# A nanobody against an Arthrobacter nuclear transport factor 2 family protein

The target, a nuclear transport factor 2 family protein from Arthrobacter: MIVRPSPAVVVSAYWAARERGDETAARELLAEDLEWTVVGRHAAVVGTYRGPDQFFNQLVAGNAAVFQPGTAQSRILGIFEDAQQNTVVTHTRKTARTRTGLHFDNEIVTIMTIAHGRIRICREFMDLAEVNRTFGANPPLDPTATGSPAAPVPERKTT

The starting nanobody, numbered sequentially along the chain: QVQLQESGGGLVQAGGSLRLSCAAAGRTDRIFKVGWFRQAPGKEREFVGTMYVVDGSTYYADSVKGRFIISRDNAKNTVYLQMNSLKPEDTAVYYCAAQLYYTSSREEYDYWGQGTQVTVSS

Folding the sequences together gives this model.
Amino acid sequence: MIVRPSPAVVVSAYWAARERGDETAARELLAEDLEWTVVGRHAAVVGTYRGPDQFFNQLVAGNAAVFQPGTAQSRILGIFEDAQQNTVVTHTRKTARTRTGLHFDNEIVTIMTIAHGRIRICREFMDLAEVNRTFGANPPLDPTATGSPAAPVPERKTT
Amino acid sequence: QVQLQESGGGLVQAGGSLRLSCAAAGRTDRIFKVGWFRQAPGKEREFVGTMYVVDGSTYYADSVKGRFIISRDNAKNTVYLQMNSLKPEDTAVYYCAAQLYYTSSREEYDYWGQGTQVTVSS
């Protein structure tokens, strides 16, 4: 059918794999030198996760520790592609119930760069006030990485 | 834009086999998945099976699992539905459909073929 799928098709396959819980398939769509940044300050999940292992073991697992199992849903509201620059923007709405009984509801934008058929760079933007409200007002310094996300982040401090 | 054309339908005896083709043209680089559907007279359109283009993985309705196989030929931009052990209840117009990159949370298909008739005689 298709020898080289467009960047948006790669991103769609990633989200579909995540939605069905197929971590093996999702991981194959992430570059080994992945840089996934949750942009912002002073909130849980913020920082840069390098490589698929760190991304899944810290960011994804950190979210799973906060949410009641089976309650997290992500709905894709739009996918926008610049194929010439290998860039895809996704607009999603993520809902979940926390283990403490709060309702998490966040609109999220990602800007993804595709290289060699895989997601290599992602910058994720969301409402961090909603994160702080539902994950806790004073999250641990880098709640998923003892000692920070792998990349040096200027605002990162030891405590 | 994507255009889809089914072919390969016809009359076949129960227990027989038939292979349908779905030829794709246009922006085929944008196809995320290809689905097969069928509709018997007076009934709602029914899901048969699907193939995800990036990794070739397939999923089938329970009523056809083990009997129908979806495959592809990338050189011809064609997806196939191999139908084995056919039964009279498989009689329907078969449609292929393509979903472009994932938009909104639905299992909606953006483009549809015109259909091909499959008739299974007892």
């Amino acid at each position: 059918m298709i020898v080289r799928p467009s960047p948006a098709v790669v991103v769609s396959a990633y989200w579909a794999a995540r939605e069905r819980g197929d971590e093996t398939a999702a991981r194959e769509l992430l570059a080994e030198d992945l840089e996934w940044t949750v942009v912002g300050r002073h909130a849980a999940v913020v920082g840069t996760y390098r490589g698929p292992d760190q991304f899944f073991n810290q960011l994804v697992a950190g979210n799973a520790a906060v949410f009641q199992p089976g309650t997290a849903q992500s709905r894709i509201l739009g996918i926008f592609e610049d194929a010439q620059q290998n860039t895809v923007v996704t607009h999603t709405r993520k809902t979940a119930r926390t283990r403490t009984g709060l309702h998490f509801d966040n609109e999220i934008v990602t800007i993804m760069t595709i290289a060699h058929g895989r997601i290599r760079i992602c910058r994720e933007f969301m409402d961090l006030a909603e994160v702080n409200r539902t994950f806790g007002a004073n999250p641990p310094l880098d709640p998923t990485a003892t000692g920070s996300p792998a990349a040096p982040v200027p605002e990162r401090k030891t405590t | 834009q994507v255009q889809l054309q089914e072919s390969g339908g016809g009359l076949v005896q129960a227990g027989g086999s038939l292979r349908l083709s779905c030829a794709a043209a246009g922006r085929t680089d944008r196809i995320f998945k290809v689905g097969w559907f069928r509709q018997a007279p007076g009934k709602e359109r029914e899901f048969v099976g699907t193939m995800y283009v990036v990794d070739g993985s397939t999923y089938y309705a329970d009523s056809v699992k083990g009997r129908f196989i979806i495959s592809r030929d990338n050189a011809k931009n064609t997806v196939y539905l191999q139908m084995n052990s056919l039964k009279p209840e498989d009689t329907a117009v078969y449609y292929c459909a393509a979903q472009l990159y994932y938009t909104s949370s639905r299992e909606e298909y953006d483009y549809w073929g015109q259909g091909t008739q499959v008739t299974v005689s007892s």

Every structure and outcome here is a computed prediction, not a measurement.

1. We change the binder's R to K at position 30 in CDR1, and Y to F at 52 and V to A at 54 in CDR2. The variant ranks worse than the starting design. Neither can be placed reliably on the target, so contacts cannot tell us why, and we keep the original.

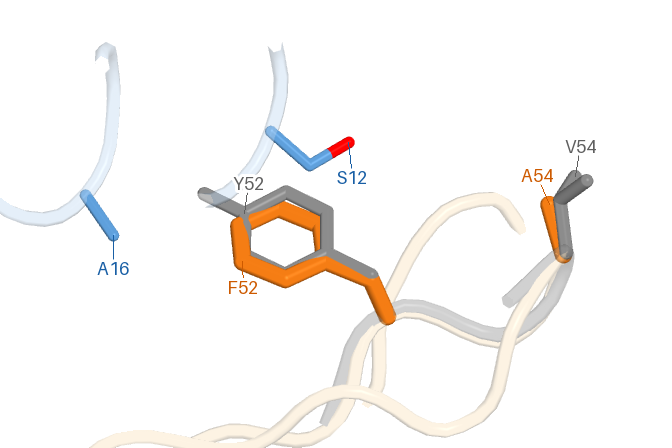
V to A at 54 and Y to F at 52 near target S12 and A16, with the old binder laid onto the new pose, old side chains gray, new ones orange and target residues blue. Dashes in these pictures mark polar contacts in a single prediction; the text goes by what most predictions agree on, which may be fewer bonds.

2. Next come F to L at position 32 in CDR1 and Y to D at 59 in CDR2. This pair ranks better and becomes the best design so far. A credible pose appears, with the binder's L32 against the target's helical S12 and A13, while D59 makes no lasting contact. Leucine may fit these small residues more easily than a rigid ring, though the changes are not tested separately.

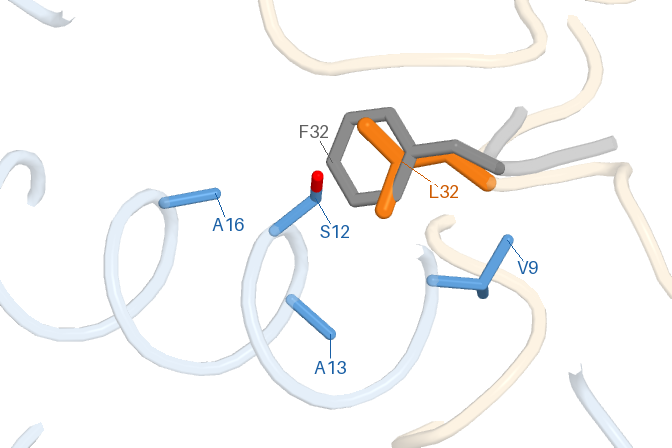
F to L at 32, with target V9, S12, A13 and A16.

3. Changing S to R at position 57 in CDR2 ranks far better, and we carry it forward. Serine hydrogen-bonded to the target's R20. Arginine forms salt bridges with the target's D22 and E28 and lies against A25, which apparently outweighs having R20's positive charge nearby. Elsewhere, the binder's D55 loses its salt bridge to R20, its Y101 gains a backbone hydrogen bond to S12, and its R106 picks up A16 and a salt bridge with E19.

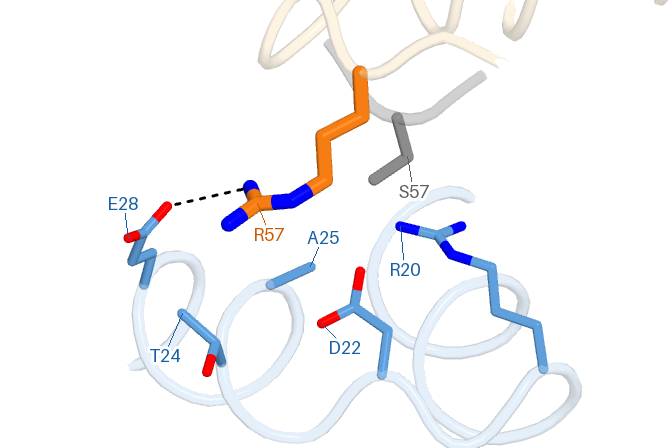
S to R at 57, with target R20, D22, A25 and E28.

4. In CDR1 we try D to S at position 29 and L to I at 32. The result ranks far worse, and no reliable pose remains. The binder's D29 had made backbone hydrogen bonds with the target's S6. Isoleucine branches closer to the backbone than leucine and may sit poorly against the target's helix, but either change could be responsible.

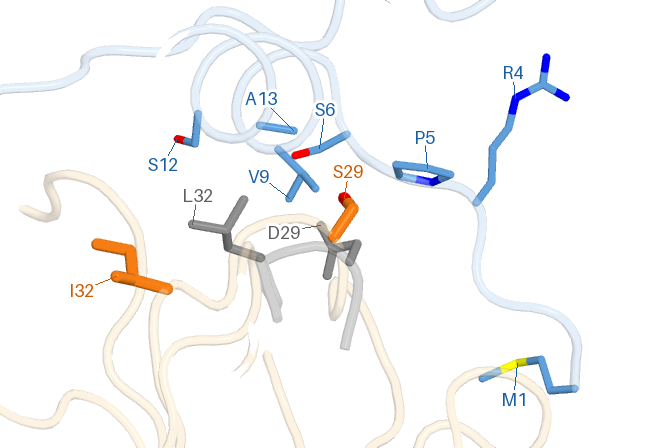
D to S at 29 and L to I at 32, with target S6, S12 and A13.

5. This trial combines V to T at position 53, D to I at 55 and Y to F at 101. It ranks far worse, with the binder's placement uncertain. The CDR2 residues V53 and D55 only grazed the target, whereas Y101 in CDR3 packed against the target's A8, V9 and I79. Disturbing that tyrosine is a plausible cause, though not an isolated one.

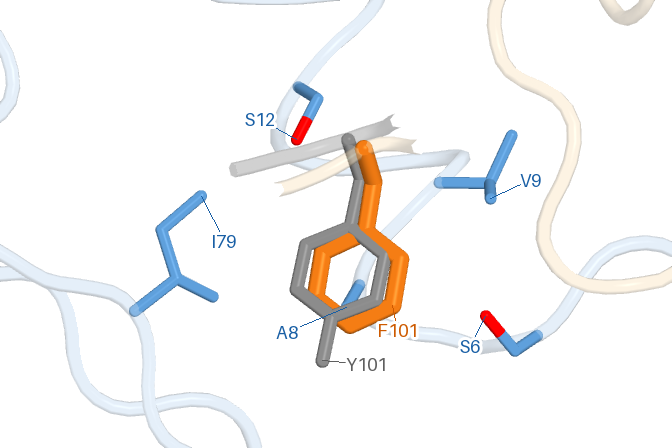
Y to F at 101, with target A8, V9, S12 and I79.

6. With D to Y at position 29, Y to T at 52 and S to Q at 104, the design ranks far worse and has no dependable pose. The binder's Y52 had rested on the target's A16 and R20, a surface threonine is probably too short to cover. The same trial alters the residue bonded to target S6 and one that brushes target I76, so we cannot apportion the loss.

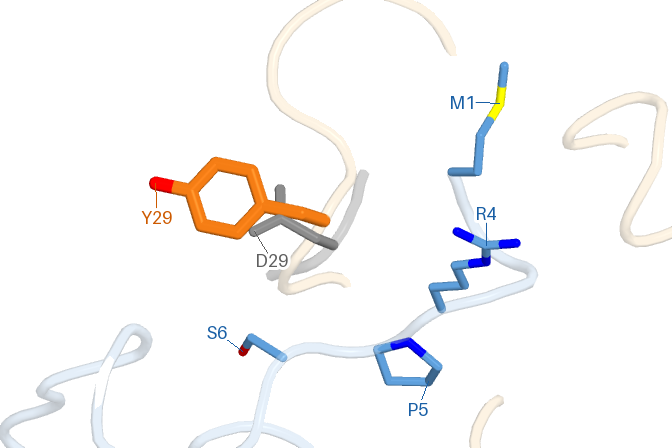
D to Y at 29 near target P5 and S6, with the variant laid onto the earlier pose.

7. We pair D to T at position 29 with Y to F at 101, and the variant ranks far worse. The binder's T29 keeps the backbone-to-backbone bond with target S6, but F101 only skims target S12 and I79, giving up tyrosine's packing on A8 and V9. The hydroxyl may help seat the ring. The binder's Y102 also gains contact with target I76, while its R106 lets go.

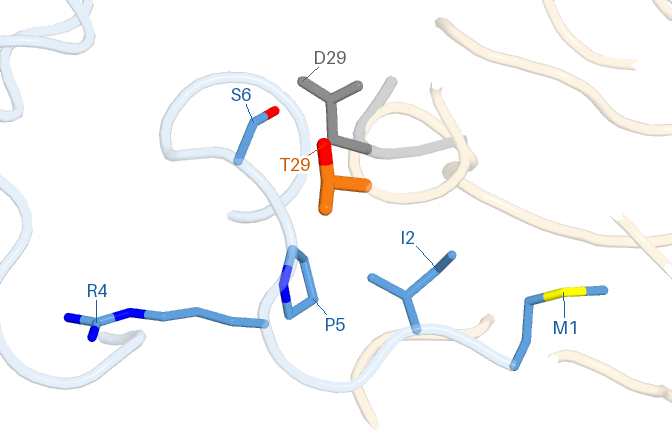
D to T at 29, with target R4, P5 and S6.

8. On its own, R to P at position 106 in CDR3 ranks about the same, so the best design so far stands. Arginine packed against the target's A16 and paired with E19, and proline makes no steady contact. That salt bridge therefore looks dispensable, perhaps because water competes well for exposed charges.

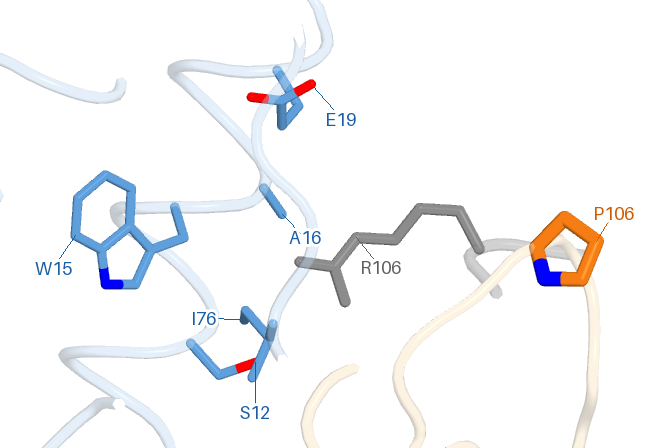
R to P at 106, with target A16 and E19.

9. Now we make only D to Q at position 29. It ranks far worse. Glutamine retains the backbone-to-backbone bond with target S6 but loses aspartate's additional hydrogen bonding there. The binder's Y102 gains target I76 and L77, and its R106 disengages, which trial 8 suggests costs little. The short, charged aspartate may help hold CDR1 in shape.

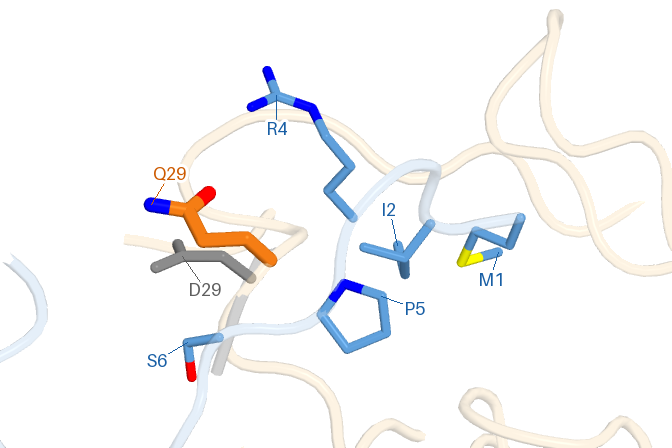
D to Q at 29, with target R4, P5 and S6.

10. A lone L to Y at position 32 ranks far worse. Tyrosine still packs against target S12 and A13, but the pose moves. The binder's Y52 leaves target A16 and R20, and its R57 loses the salt bridge to D22, although its Y102 gains I76. The larger ring seems to be accommodated at the expense of CDR2.

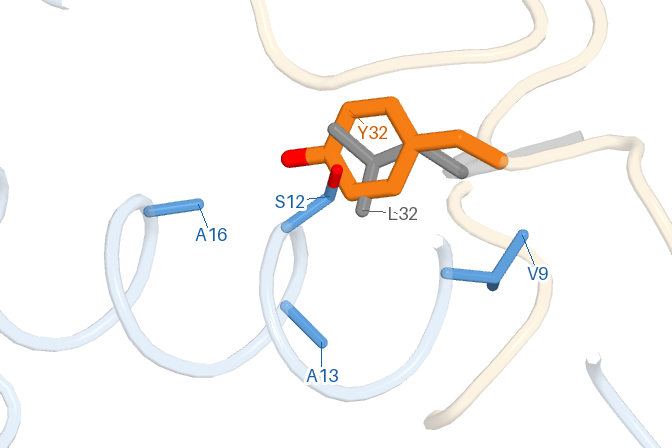
L to Y at 32, with target S12, A13 and A16.

11. What about T to W at position 28 in CDR1? The design ranks far worse. Threonine barely reached the target's I2, while tryptophan packs against V3, and the binder's R106 loses its partners. These contacts do not explain so large a drop, though the ring may be too bulky beside the target's N terminus.

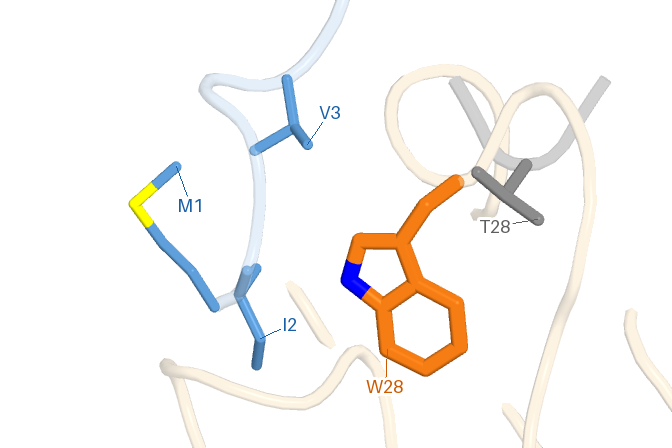
T to W at 28, with target M1, I2 and V3.

12. Here we change D to E at position 55, Y to T at 101 and R to Y at 106. Together they rank far worse. The binder's longer E55 forms a salt bridge with target R20 and packs against A25, and its framework V79 meets target M1. But Y106 finds no lasting partner, and T101 merely brushes target S12. Losing the ring that covered A8, V9 and I79 is the likeliest cost.

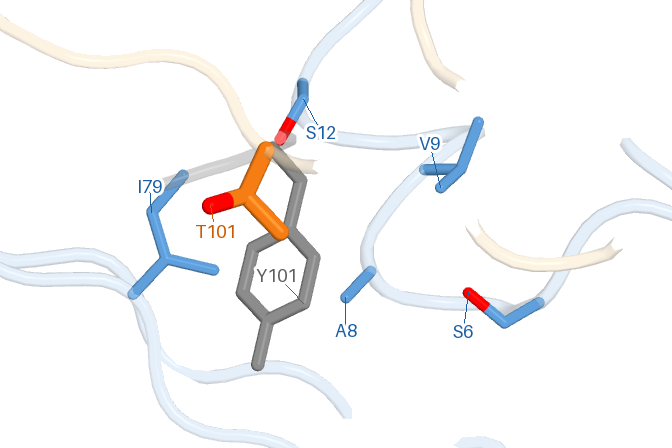
Y to T at 101, with target A8, V9, S12 and I79.

13. The combination of L to F at position 32, R to S at 57 and R to P at 106 ranks far worse, without a trustworthy pose. Proline was tolerated alone, so suspicion falls on the other changes. They replace the leucine that sat on the target's helix and remove the charge that paired with its D22 and E28.

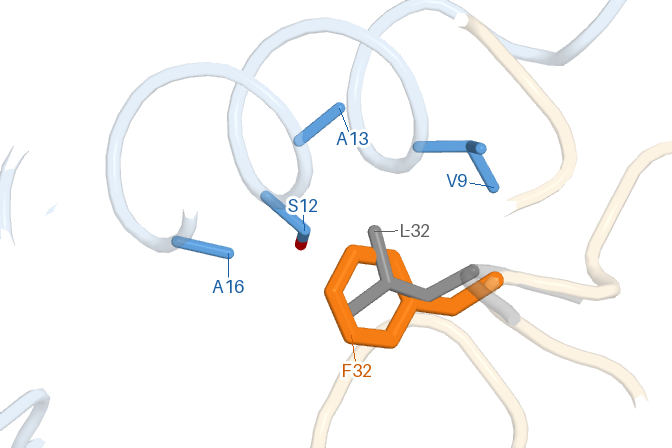
L to F at 32, with target S12, A13 and A16.

14. We try D to T at position 29 alongside S to T at 104. This ranks far worse, even though the binder's T29 preserves the hydrogen bonding to target S6. The pose shifts, the light touch of position 104 on target I76 disappears, and the binder's R106 detaches. Bonding to S6 is apparently not enough, and the contacts leave the cause unclear.

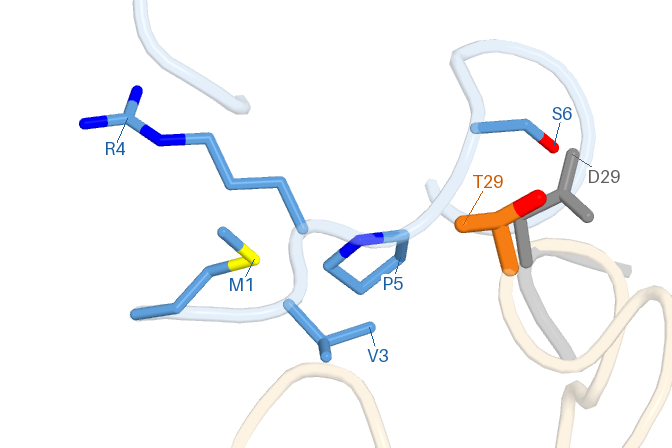
D to T at 29, with target R4, P5 and S6.

15. Changing R to W at position 30, V to L at 54 and R to L at 57 gives a design that ranks far worse and cannot be placed with confidence. The binder's R30 had only grazed target V9, but its V54 packed against target A13 and L29, where leucine may be too large. Leucine at 57 cannot form arginine's salt bridges, which probably contributes.

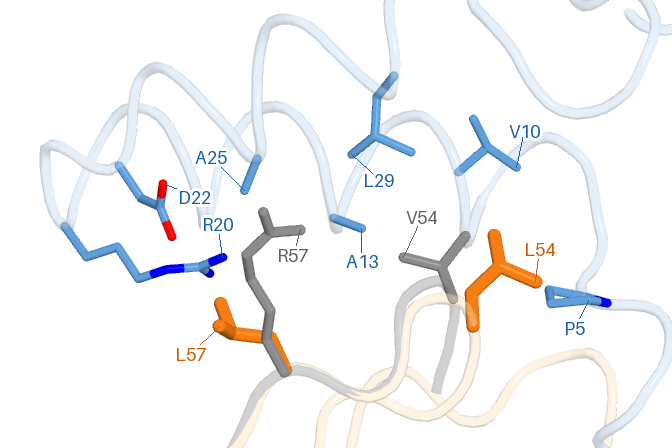
V to L at 54 and R to L at 57 near target A13, D22 and L29, with the variant laid onto the earlier pose.

16. Next are T to D at position 28 and D to L at 55, which rank worse. Where aspartate barely met the target, the binder's L55 packs against target A25, E28 and L29. Its Y102 gains target I76 and L77 as its R106 releases. The binder's D28, however, has no stable contact, and a charge may be ill suited to the target's hydrophobic first residues. The extra packing does not rescue the pair.

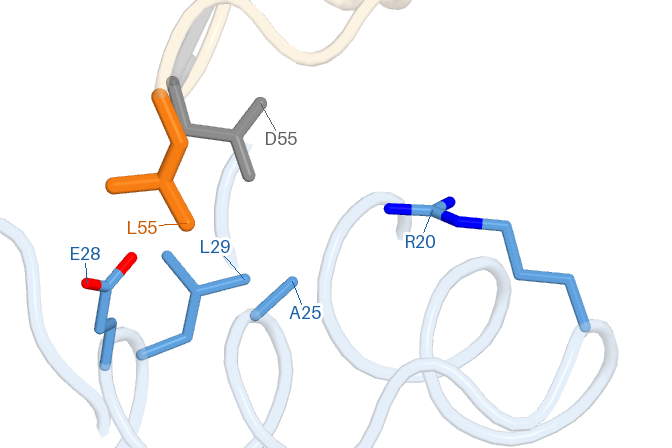
D to L at 55, with target A25, E28 and L29.

17. We combine L to V at position 32, Y to R at 101 and R to F at 106. The variant ranks far worse, and its pose is unreliable. Valine has less reach toward target S12 and A13, and arginine puts a charge where tyrosine covered the nonpolar A8, V9 and I79. Either could matter more than giving up the salt bridge to target E19.

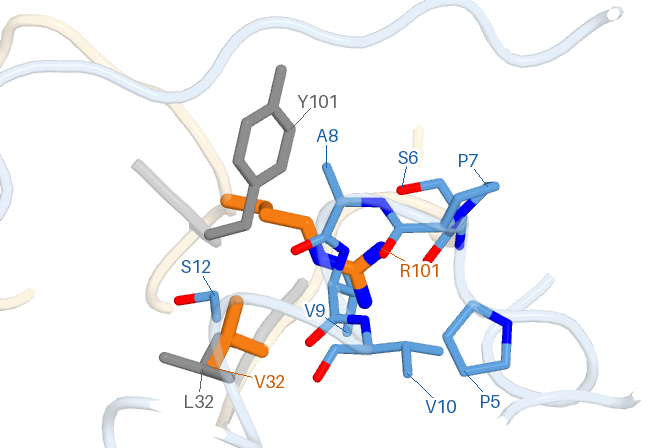
Y to R at 101 and L to V at 32 near target A8, V9 and S12, with the variant laid onto the earlier pose.

18. This trial brings together T to I at position 28, D to Y at 59 and R to P at 106. It ranks better and becomes the best design so far. The binder's I28 packs against target M1 and V3, where threonine only skimmed I2. Its restored Y59 lies against target R20 and hydrogen-bonds to R20 and D22, where aspartate had no steady partner. Its P106 again makes no lasting contact. Since proline alone made little difference, the gain probably comes from position 28, position 59 or both.

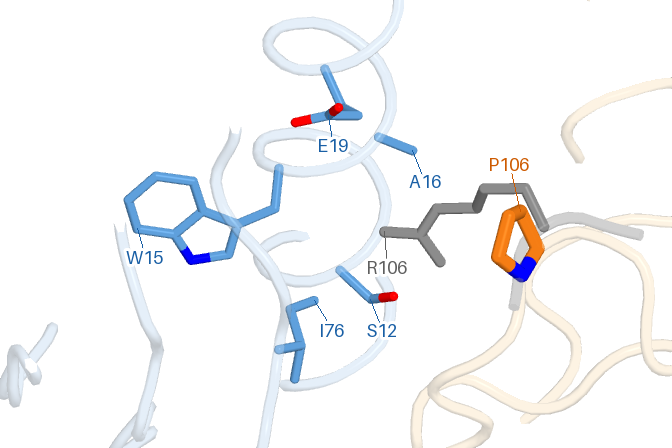
R to P at 106, with target A16 and E19.

The design from trial 18 is the best overall. It ranks far better than the start, has a confidently predicted interface, and differs from the start by I28, L32, R57 and P106.

Its sequence: QVQLQESGGGLVQAGGSLRLSCAAAGRIDRILKVGWFRQAPGKEREFVGTMYVVDGRTYYADSVKGRFIISRDNAKNTVYLQMNSLKPEDTAVYYCAAQLYYTSSPEEYDYWGQGTQVTVSS

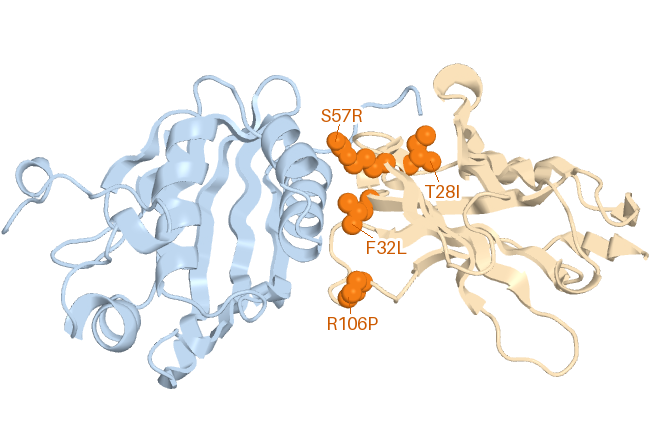
The final complex, with the target pale blue, the binder pale orange and the side chains that differ from the start as orange spheres.

So what does this target want? At its N terminus, the predictions favor a medium-sized hydrophobic residue at binder position 28, against target M1 and V3, and aspartate at 29, whose backbone pairs with target S6. The binder's framework N74 and N77, never varied here, hydrogen-bond to the target's backbone at its first residues.

Along the target's first helix, they favor leucine at binder position 32 against S12 and A13, and tyrosine at 101 over A8, V9 and the strand residue I79. The binder's Y52, on target A16 and R20, and V54, on target A13 and L29, also look worth keeping, though neither was changed alone. At the charged patch, the clearest preference is arginine at binder position 57, reaching target D22 and E28, with tyrosine at 59 beside R20 and D22.

The predictions argue against tryptophan at binder position 28, an aromatic ring at 32, and replacing D29 or Y101, although the evidence at 101 comes only from combined changes. Position 106 can do without its salt bridge, and added contacts through 55 or 102 never came with an improvement. What the predictions favor is a close fit at the main positions, with side chains that leave their neighbors' contacts intact.